Researcher: The target is a DUF2291 domain-containing protein from Kineosporia. Its site combines strands and loops, with acidic side chains beside a largely nonpolar patch.

The target sequence is: MSNQRRMDIHPWLRPATGVLLLGLLSACSQVPGIYTIESKSDAQAAASSQTFDPAAYVEAAWDSKVLPAVQEQATDASTLLPAIADDPEAAGEQYGNRPGVGSPFSFLIKGTGTVTEVDAESPTAPLTVQLDGVDEEVSIGTGTVIAGTALRDAVGFISFSEFNNQLDYADVATKLNDRVRTDVLKQLPEDRGALEGAKVSFSGAFSALVPGTVMIVPVTLEVS

The starting minibinder, 63 residues long, is: NIITKIATYIKLKKDTLTPQEIQELIKKLKKLRKKLEKNKKIRRKIQKLINFLTFLYYEIVSR

Predicted complex (target, then binder):
């Protein structure tokens, strides 16, 4: 797949704030009076208080950062799951990410396997997948309810410090889950039960919350 | 009818189970699933209980 060619840190610097000062002298209220209709304090408050748009954040990041992170950094389940079972802290340090000390590690994971059970009536509609090459199973969530923040926490480039507050940070996780729903889950048969017995190839994220249990938020999911 | 009794227990206790108790229940249900794996209907019911407990765990610890 294509790699992004640049993660340039300079293109977003826009020091273009001096223009409005020039308008004061000319009473060029002759310009159709958008600026003269609104009170200046209301317009300045609106301009300086930019409302964070988590959907726009995710739209900008999905193809340029999320998909490349998953493609480049996902650890094969046959390597990752035994490593977690052997030493969860070391596996987390080597393969995972977390928002901070004390938070659980989250991981980008990939693999192939066979769907052995489908719980289509559950809100999370998990597929139980027997993995190829290892005596382990995972669950892949394919329902309308996607619990948790695994994708936000696993990709490694989304930190709390980017955002003004906890609500904005939480909303990014919600919008990432929404993107999974539209880009991944909508492609699946409406009757999830039809997936029983299918071979799947997947990539996605999970958080190490329940020892011995893996519930994946899929980023790619191919059925054959 | 043991699976129905287990399901009723979990439903009655869902608001009082701790994350540690949920983990223990999942572990025991996986052992039971293995012992009864030849009965597909029972195995599927056990899997639904495991799925419910897993979701409950995530709800508790993700808030």
């Amino acid at each position: 797949m294509s790699n992004q060619r640049r993660m340039d840190i300079h293109p977003w610097l826009r020091p273009a704030t001096g223009v409005l000062l020039l308008g004061l002298l000319s009473a060029c209220s002759q310009v159709p009076g958008i600026y003269t209709i609104e009170s200046k304090s209301d317009a300045q408050a609106a301009a300086s208080s930019q409302t964070f748009d988590p959907a726009a954040y995710v739209e900008a990041a999905w193809d340029s950062k999320v998909l490349p992170a998953v493609q480049e950094q996902a650890t094969d389940a046959s390597t990752l799951l035994p490593a977690i079972a052997d030493d969860p802290e070391a596996a987390g340090e080597q393969y995972g990410n977390r928002p901070g000390v004390g938070s659980p590690f989250s991981f980008l994971i990939k693999g192939t396997g066979t769907v052995t059970e489908v719980d289509a009536e559950s809100p999370t509609a998990p597929l139980t997948v027997q993995l190829d090459g290892v005596d382990e199973e995972v669950s892949i969530g394919t329902g309308t309810v996607i619990a948790g923040t695994a994708l936000r926490d696993a990709v490694g480039f989304i930190s709390f410090s980017e955002f003004n507050n906890q609500l904005d940070y939480a909303d990014v996780a919600t919008k990432l889950n929404d993107r999974v729903r539209t880009d991944v889950l909508k492609q699946l048969p409406e009757d999830r039960g039809a997936l029983e017995g299918a071979k799947v190839s997947f990539s996605g994220a999970f958080s190490a919350l329940v020892p011995g249990t893996v519930m994946i938020v899929p980023v790619t999911l191919e059925v054959s | 009818n043991i699976i129905t009794k287990i399901a009723t227990y979990i439903k009655l206790k869902k608001d009082t189970l701790t994350p540690q108790e949920i983990q223990e229940l999942i572990k025991k249900l996986k052992k039971l699933r293995k012992k009864l794996e030849k009965n597909k209907k029972i195995r599927r019911k056990i899997q639904k209980l495991i799925n419910f407990l897993t979701f409950l765990y995530y709800e508790i610890v993700s808030r």

How do they meet?

Modeller: Every structure and outcome here comes from computation, not from an assay. Binder helices 2 and 3 form the interface. Their Arg33, Lys40, Arg43 and Arg44 make salt bridges with the target's Glu117, Glu137 and Glu196, while Tyr57, Tyr58 and Val61 gather around target Leu209. Each design builds on the best so far, the parent.

Researcher: What happens with glutamine in place of the binder's Lys30, tyrosine in place of Arg33 and threonine in place of Arg43?

Modeller: The design ranks far worse, and its placement is unreliable. In the parent, Lys30 hydrogen-bonds to target Gly212 and Thr213, while Arg33 and Arg43 pair with target Glu137 and Glu117. Removing three positive charges near an acidic surface is a plausible cause.

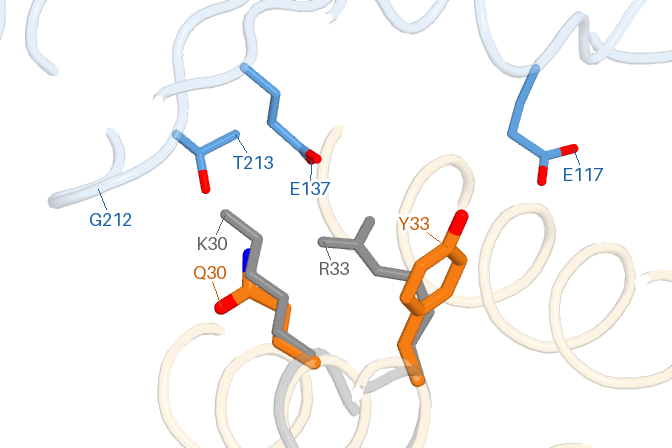
Gln30 and Tyr33 are overlaid on the parent's pose near target Glu117, Glu137, Gly212 and Thr213, with old side chains gray, new ones orange and target residues blue. In every panel, a dashed line is a polar contact in that particular model; the description keeps to bonds found in a majority of the models.

Researcher: And glutamate in place of Gln23, proline in place of Ile26 and histidine in place of Gln47?

Modeller: The calculation strongly disfavors them and finds no dependable pose. The parent's Gln23 rests on target Pro211, and Gln47 on target Glu117. Ile26 only grazes the target, but proline lacks a backbone amide hydrogen and may distort helix 2.

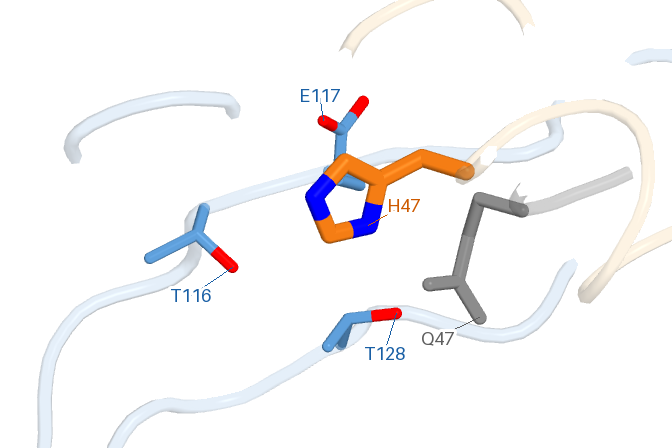
His47 is overlaid on the parent's pose beside target Thr116, Glu117 and Thr128.

Researcher: What about glutamate in place of Gln23, lysine in place of Arg33 and glutamine in place of Glu59?

Modeller: This ranks far better and becomes the parent. Glu23 still lies against target Pro211, Lys33 preserves the salt bridge to target Glu137, and Gln59 has no lasting contact. The binder shifts, bringing Tyr58 against target Ala147. That repositioning may help, but the contacts do not single out a responsible change.

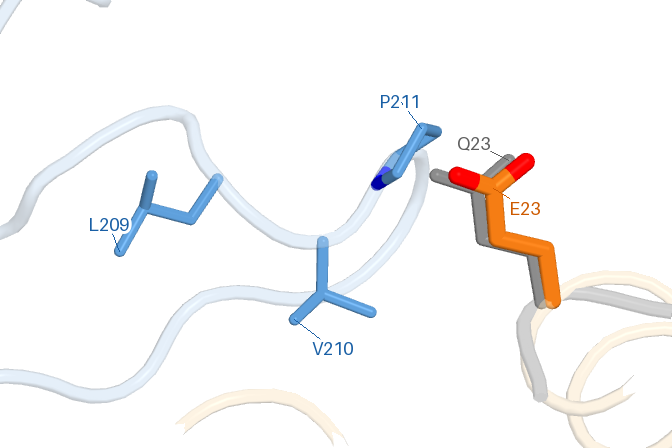
Glutamate in place of Gln23 is shown with target Leu209, Val210 and Pro211.

Researcher: How about tryptophan in place of both Glu23 and Ile26, with valine in place of Tyr57?

Modeller: The predicted effect is strongly negative. Both tryptophans reach target Val210, and Trp26 hydrogen-bonds to target Thr213. Val57, however, loses tyrosine's packing and backbone hydrogen bond with target Leu209. Added contact along helix 2 apparently cannot make up for that, or the bulky rings carry their own cost.

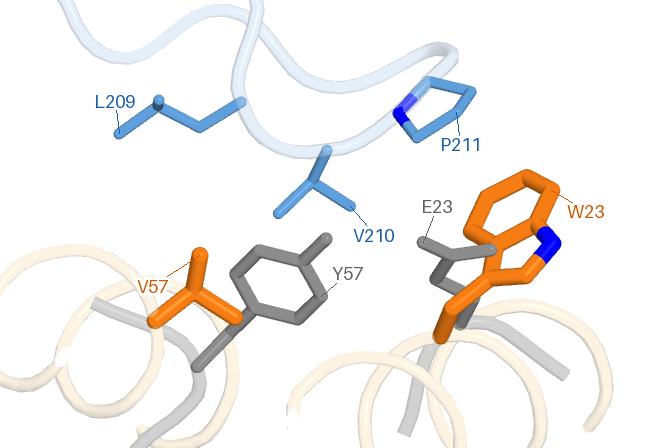
Val57 and Trp23 appear with target Leu209, Val210 and Pro211.

Researcher: Suppose we have tyrosine in place of Lys48, phenylalanine in place of Tyr57 and asparagine in place of Arg63?

Modeller: That is predicted to be harmful. Tyr48 gains a hydrogen bond to the backbone of target Val118, and position 63 still has no stable contact. Phe57 stays against target Leu209 and Val210 but, lacking the hydroxyl, loses the hydrogen bond, which may contribute.

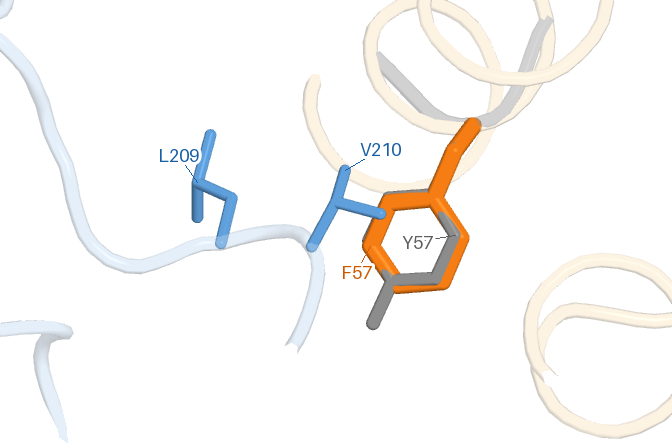
Phenylalanine in place of Tyr57 is shown by target Leu209 and Val210, with the parent overlaid on the new pose.

Researcher: What of valine in place of Thr54 and leucine in place of Phe55?

Modeller: The pair is predicted to be helpful, and both carry forward into the new parent. Thr54 only brushes target Thr213, whereas Val54 packs against it. Leu55 retains contact with target Pro123 and Thr124 while giving up Val145. Exchanging threonine's hydroxyl for a methyl may improve nonpolar packing at nearly the same size, though neither change appears alone.

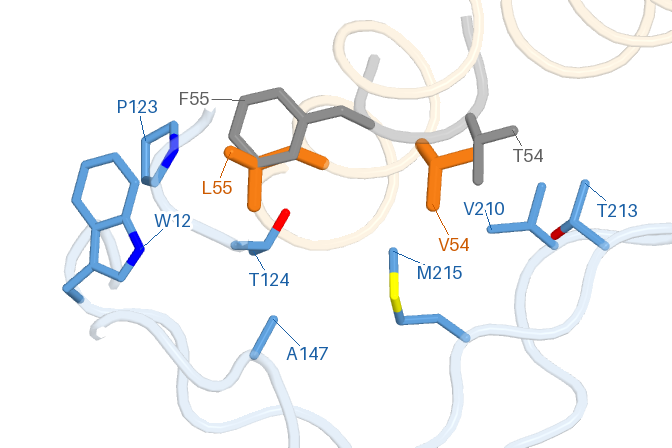
Leu55 and Val54 are shown with target Pro123, Thr124, Thr213 and Met215.

Researcher: And lysine in place of Arg44, leucine in place of Tyr57 and phenylalanine in place of Ser62?

Modeller: Together they are predicted to be harmless, ranking about level, so the parent stays. Lys44 keeps the salt bridge to target Glu196. Leu57 touches target Leu209 and Val210 without the hydrogen bond, and Val54 loses target Thr213. Phe62 adds packing against target Gly148, Thr149 and Leu209, perhaps offsetting those losses.

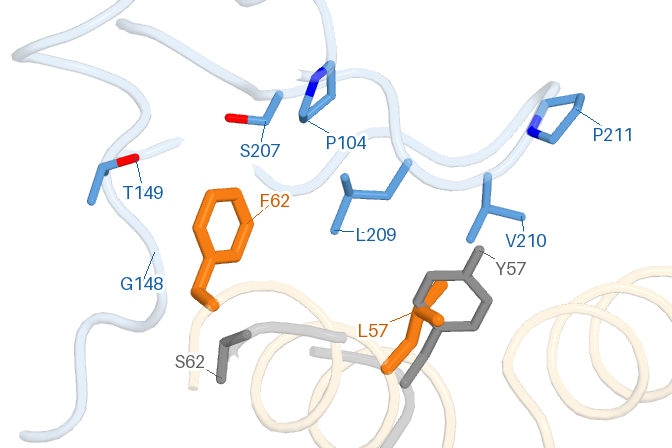
Phe62 and Leu57 appear with target Gly148, Thr149, Leu209 and Val210.

Researcher: What follows from histidine in place of Asn51 and alanine in place of Leu55?

Modeller: They are predicted to destabilize the complex greatly. His51 hydrogen-bonds to target Ser139 instead of Asp119, and the short Ala55 no longer reaches target Pro123 and Thr124. Lys33 also loses a salt bridge that this parent makes with target Glu117. The middle of helix 3 probably loses useful anchors.

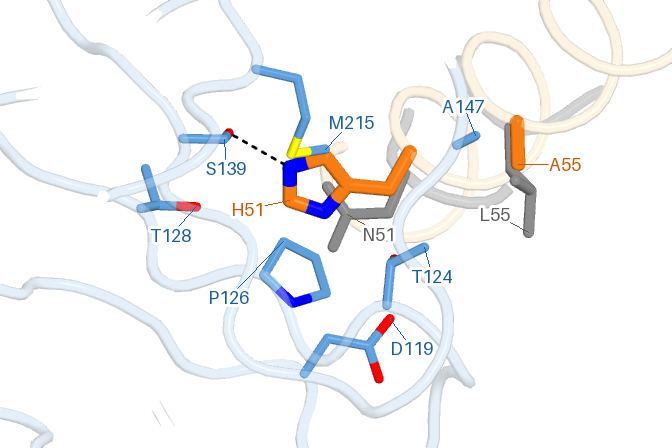
His51 and Ala55 are shown with target Asp119, Thr124, Pro126 and Ser139.

Researcher: How about glutamate in place of Ile26, leucine in place of Lys40 and alanine in place of Leu55?

Modeller: The design ranks much worse, with no trustworthy pose. Leucine cannot reproduce Lys40's salt bridge to target Glu196, and alanine again removes most of Leu55's packing surface. Glu26 would also bring a charge near the target's nonpolar Val210. Any of these could matter.

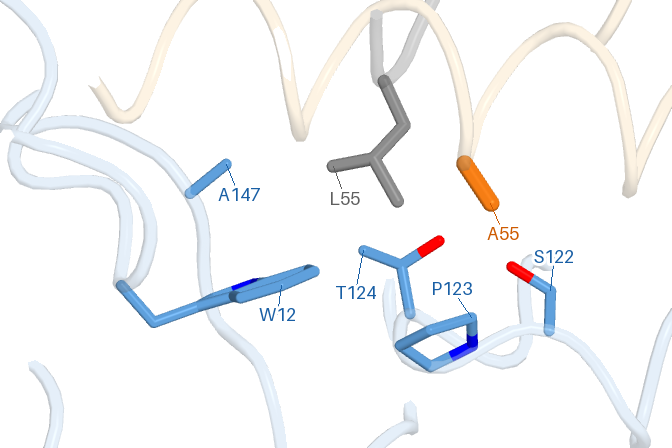
Ala55 is overlaid on the parent's pose near target Pro123, Thr124 and Ala147.

Researcher: And threonine in place of Asn51 with valine in place of Leu55?

Modeller: This pair is heavily disfavored by the calculation, and its contacts are uncertain. Both new side chains branch close to the backbone, which helices tolerate less well. They may also fall short of target Asp119 and Pro123, which Asn51 and Leu55 respectively reach.

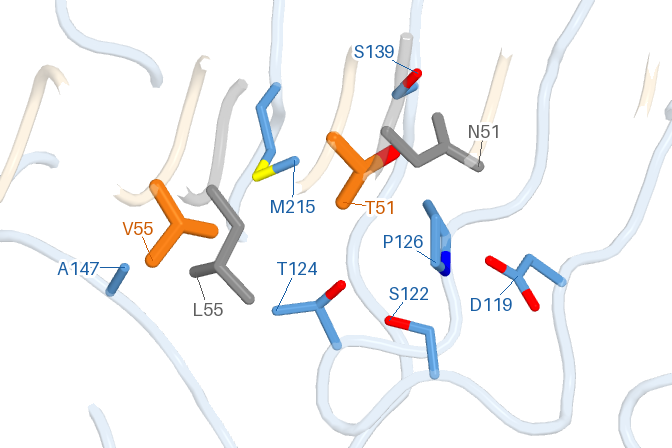
Thr51 and Val55 appear with target Asp119, Thr124 and Pro126.

Researcher: What about glutamate in place of both Lys30 and Lys33, plus methionine in place of Arg44?

Modeller: The predicted effect is large and negative, leaving the binder without a clear position. In the parent, Lys30 donates a hydrogen bond to target Gly212, Lys33 bridges target Glu117 and Glu137, and Arg44 pairs with target Glu196. Reversing two charges and removing another probably turns attraction into repulsion.

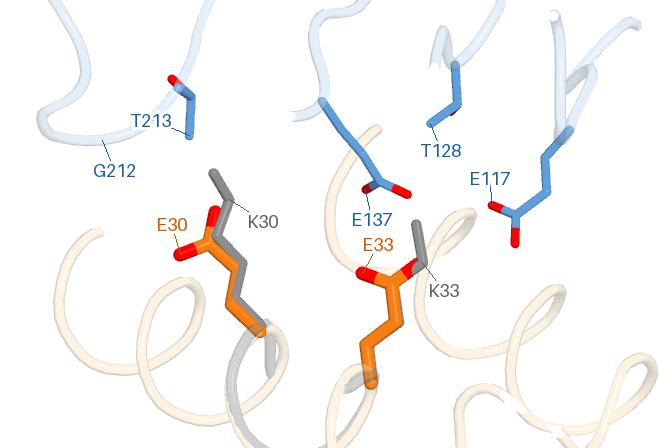
Glu30 and Glu33 are overlaid on the parent's pose by target Glu117, Glu137 and Gly212.

Researcher: Consider lysine in place of Arg43, tyrosine in place of Arg44 and lysine in place of Leu55.

Modeller: That is predicted to be very harmful, and no reliable arrangement emerges. Lys43 conserves the charge facing target Glu117, but Tyr44 cannot form a salt bridge with target Glu196. Lys55 puts a charge where leucine meets target Pro123, which may be costly if it is shielded from water.

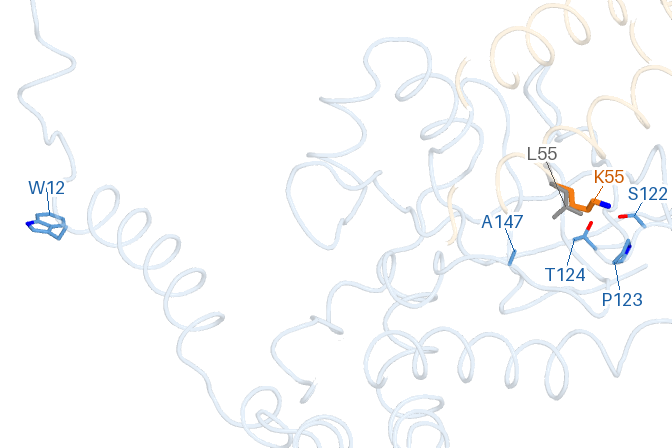
Lysine in place of Leu55 is shown with target Ser122, Pro123 and Thr124.

Researcher: What happens with asparagine in place of Lys33, leucine in place of Val54 and methionine in place of Tyr58?

Modeller: It ranks far worse. Asn33 loses both salt bridges, and neighboring Lys34 loses its own with target Asp135. Met58 keeps target Ala147 but lets go of Leu209 and Val210. Leu54 additionally reaches target Met215, seemingly too little to offset the lost charge pairing and ring packing.

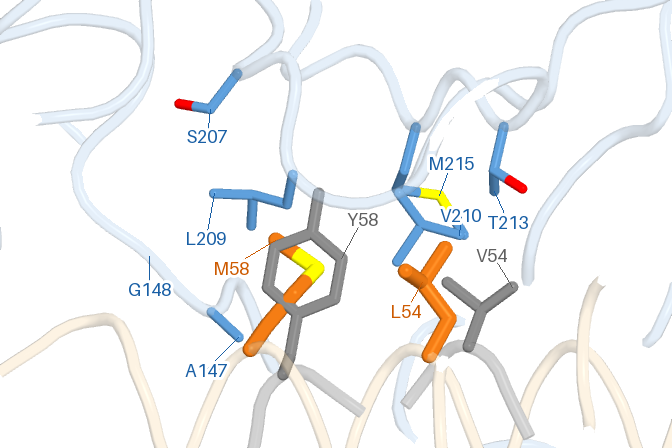
Met58 and Leu54 appear with target Ala147, Leu209, Val210, Thr213 and Met215.

Researcher: And glutamate in place of Arg44, asparagine in place of Gln47 and phenylalanine in place of Asn51?

Modeller: These are predicted to destabilize the complex severely. The pose is too uncertain to read, but Glu44 might repel target Glu196, and Asn47 has less reach toward target Glu117. Phenylalanine's side chain also cannot supply Asn51's hydrogen bond to target Asp119.

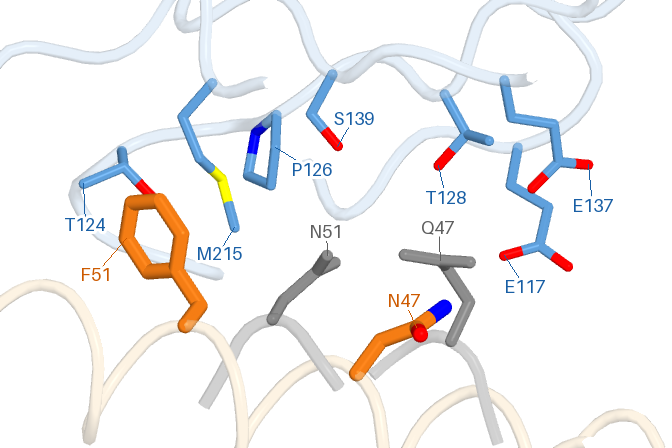
Phe51 and Asn47 are shown with target Glu117, Pro126, Thr128 and Ser139.

Researcher: How about proline in place of Glu23, leucine in place of Val54 and alanine in place of Ser62?

Modeller: The calculation disfavors this design. Pro23 touches target Val210 instead of Pro211, and Leu54 spreads from target Thr213 onto Val210 and Met215. Ala62, like serine, makes no persistent contact, while Val61 loses target Leu209. The larger leucine or the helix-straining proline may disturb the fit.

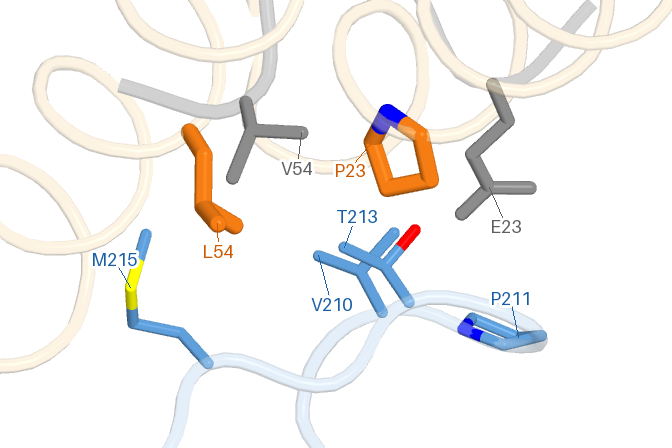
Leu54 and Pro23 appear with target Val210, Pro211, Thr213 and Met215.

Researcher: What of leucine in place of Ile26, glutamine in place of Lys33 and histidine in place of Tyr57?

Modeller: The predicted effect is sharply negative. Leu26 settles against target Val210, but Gln33 loses its acidic partners and His57 lacks the hydrogen bond to target Leu209. The binder shifts: Arg43 gains a salt bridge to target Glu137, while Lys34 and Lys40 lose theirs. A disrupted charge network is a likely contributor.

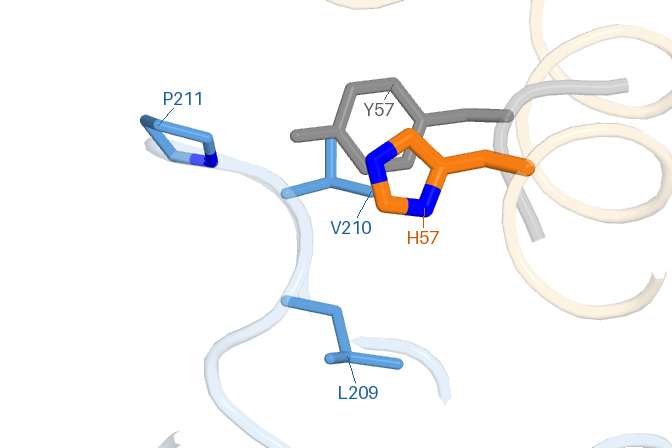
Histidine in place of Tyr57 is shown with target Leu209, Val210 and Pro211.

Researcher: And valine in place of Glu23 with isoleucine in place of Tyr58?

Modeller: This ranks worse. Val23 maintains contact with target Pro211, while Ile58 holds target Ala147 and Leu209 but misses Val210. Since Met58 also loses that contact, tyrosine's broad ring may span this patch better.

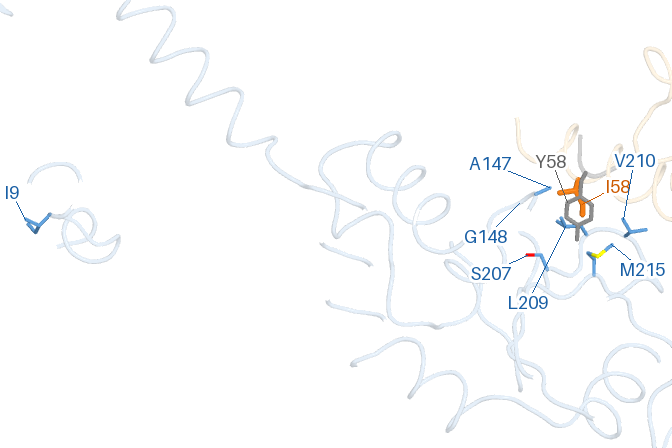
Isoleucine in place of Tyr58 appears with target Ala147, Leu209 and Val210.

Researcher: Which design is best overall?

Modeller: The one carrying Glu23, Lys33, Val54, Leu55 and Gln59. It ranks far better than the start, and its interface is predicted with confidence.

Its sequence is: NIITKIATYIKLKKDTLTPQEIEELIKKLKKLKKKLEKNKKIRRKIQKLINFLVLLYYQIVSR

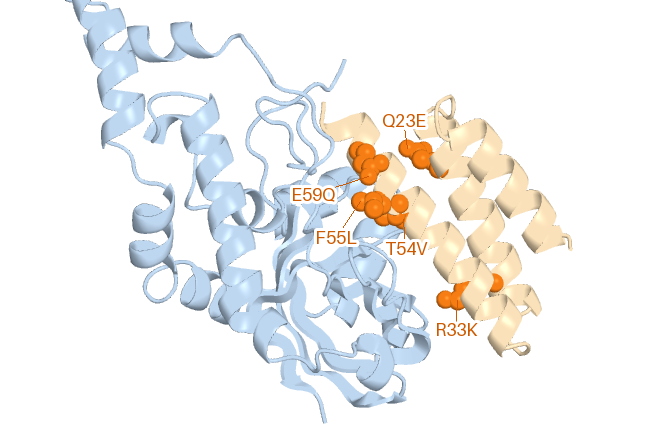
The whole complex shows the target in pale blue and the binder in pale orange, with side chains that differ from the start as orange spheres.

Researcher: What does this target want from a binder?

Modeller: Because the changes come in groups, preferences at single positions are inferences. The predictions favor positive side chains at binder positions 33, 34, 40, 43 and 44, facing target Glu117, Asp135, Glu137 and Glu196. They also favor keeping Lys30 and Asn51 as hydrogen-bond donors to target Gly212 and Asp119.

For packing, they favor compact Val54 against target Thr213, Leu55 against target Pro123 and Thr124, and Tyr57, Tyr58 and Val61 around target Leu209. Tyr57's hydrogen bond looks useful but not indispensable, since leucine is tolerated there alongside Lys44 and Phe62.

The calculation disfavors designs that neutralize or reverse those positive charges, put proline in helix 2, replace Asn51 or Tyr58, enlarge Val54, or make position 55 small or charged. Extra contacts are not predicted to help reliably when existing ones are lost in exchange.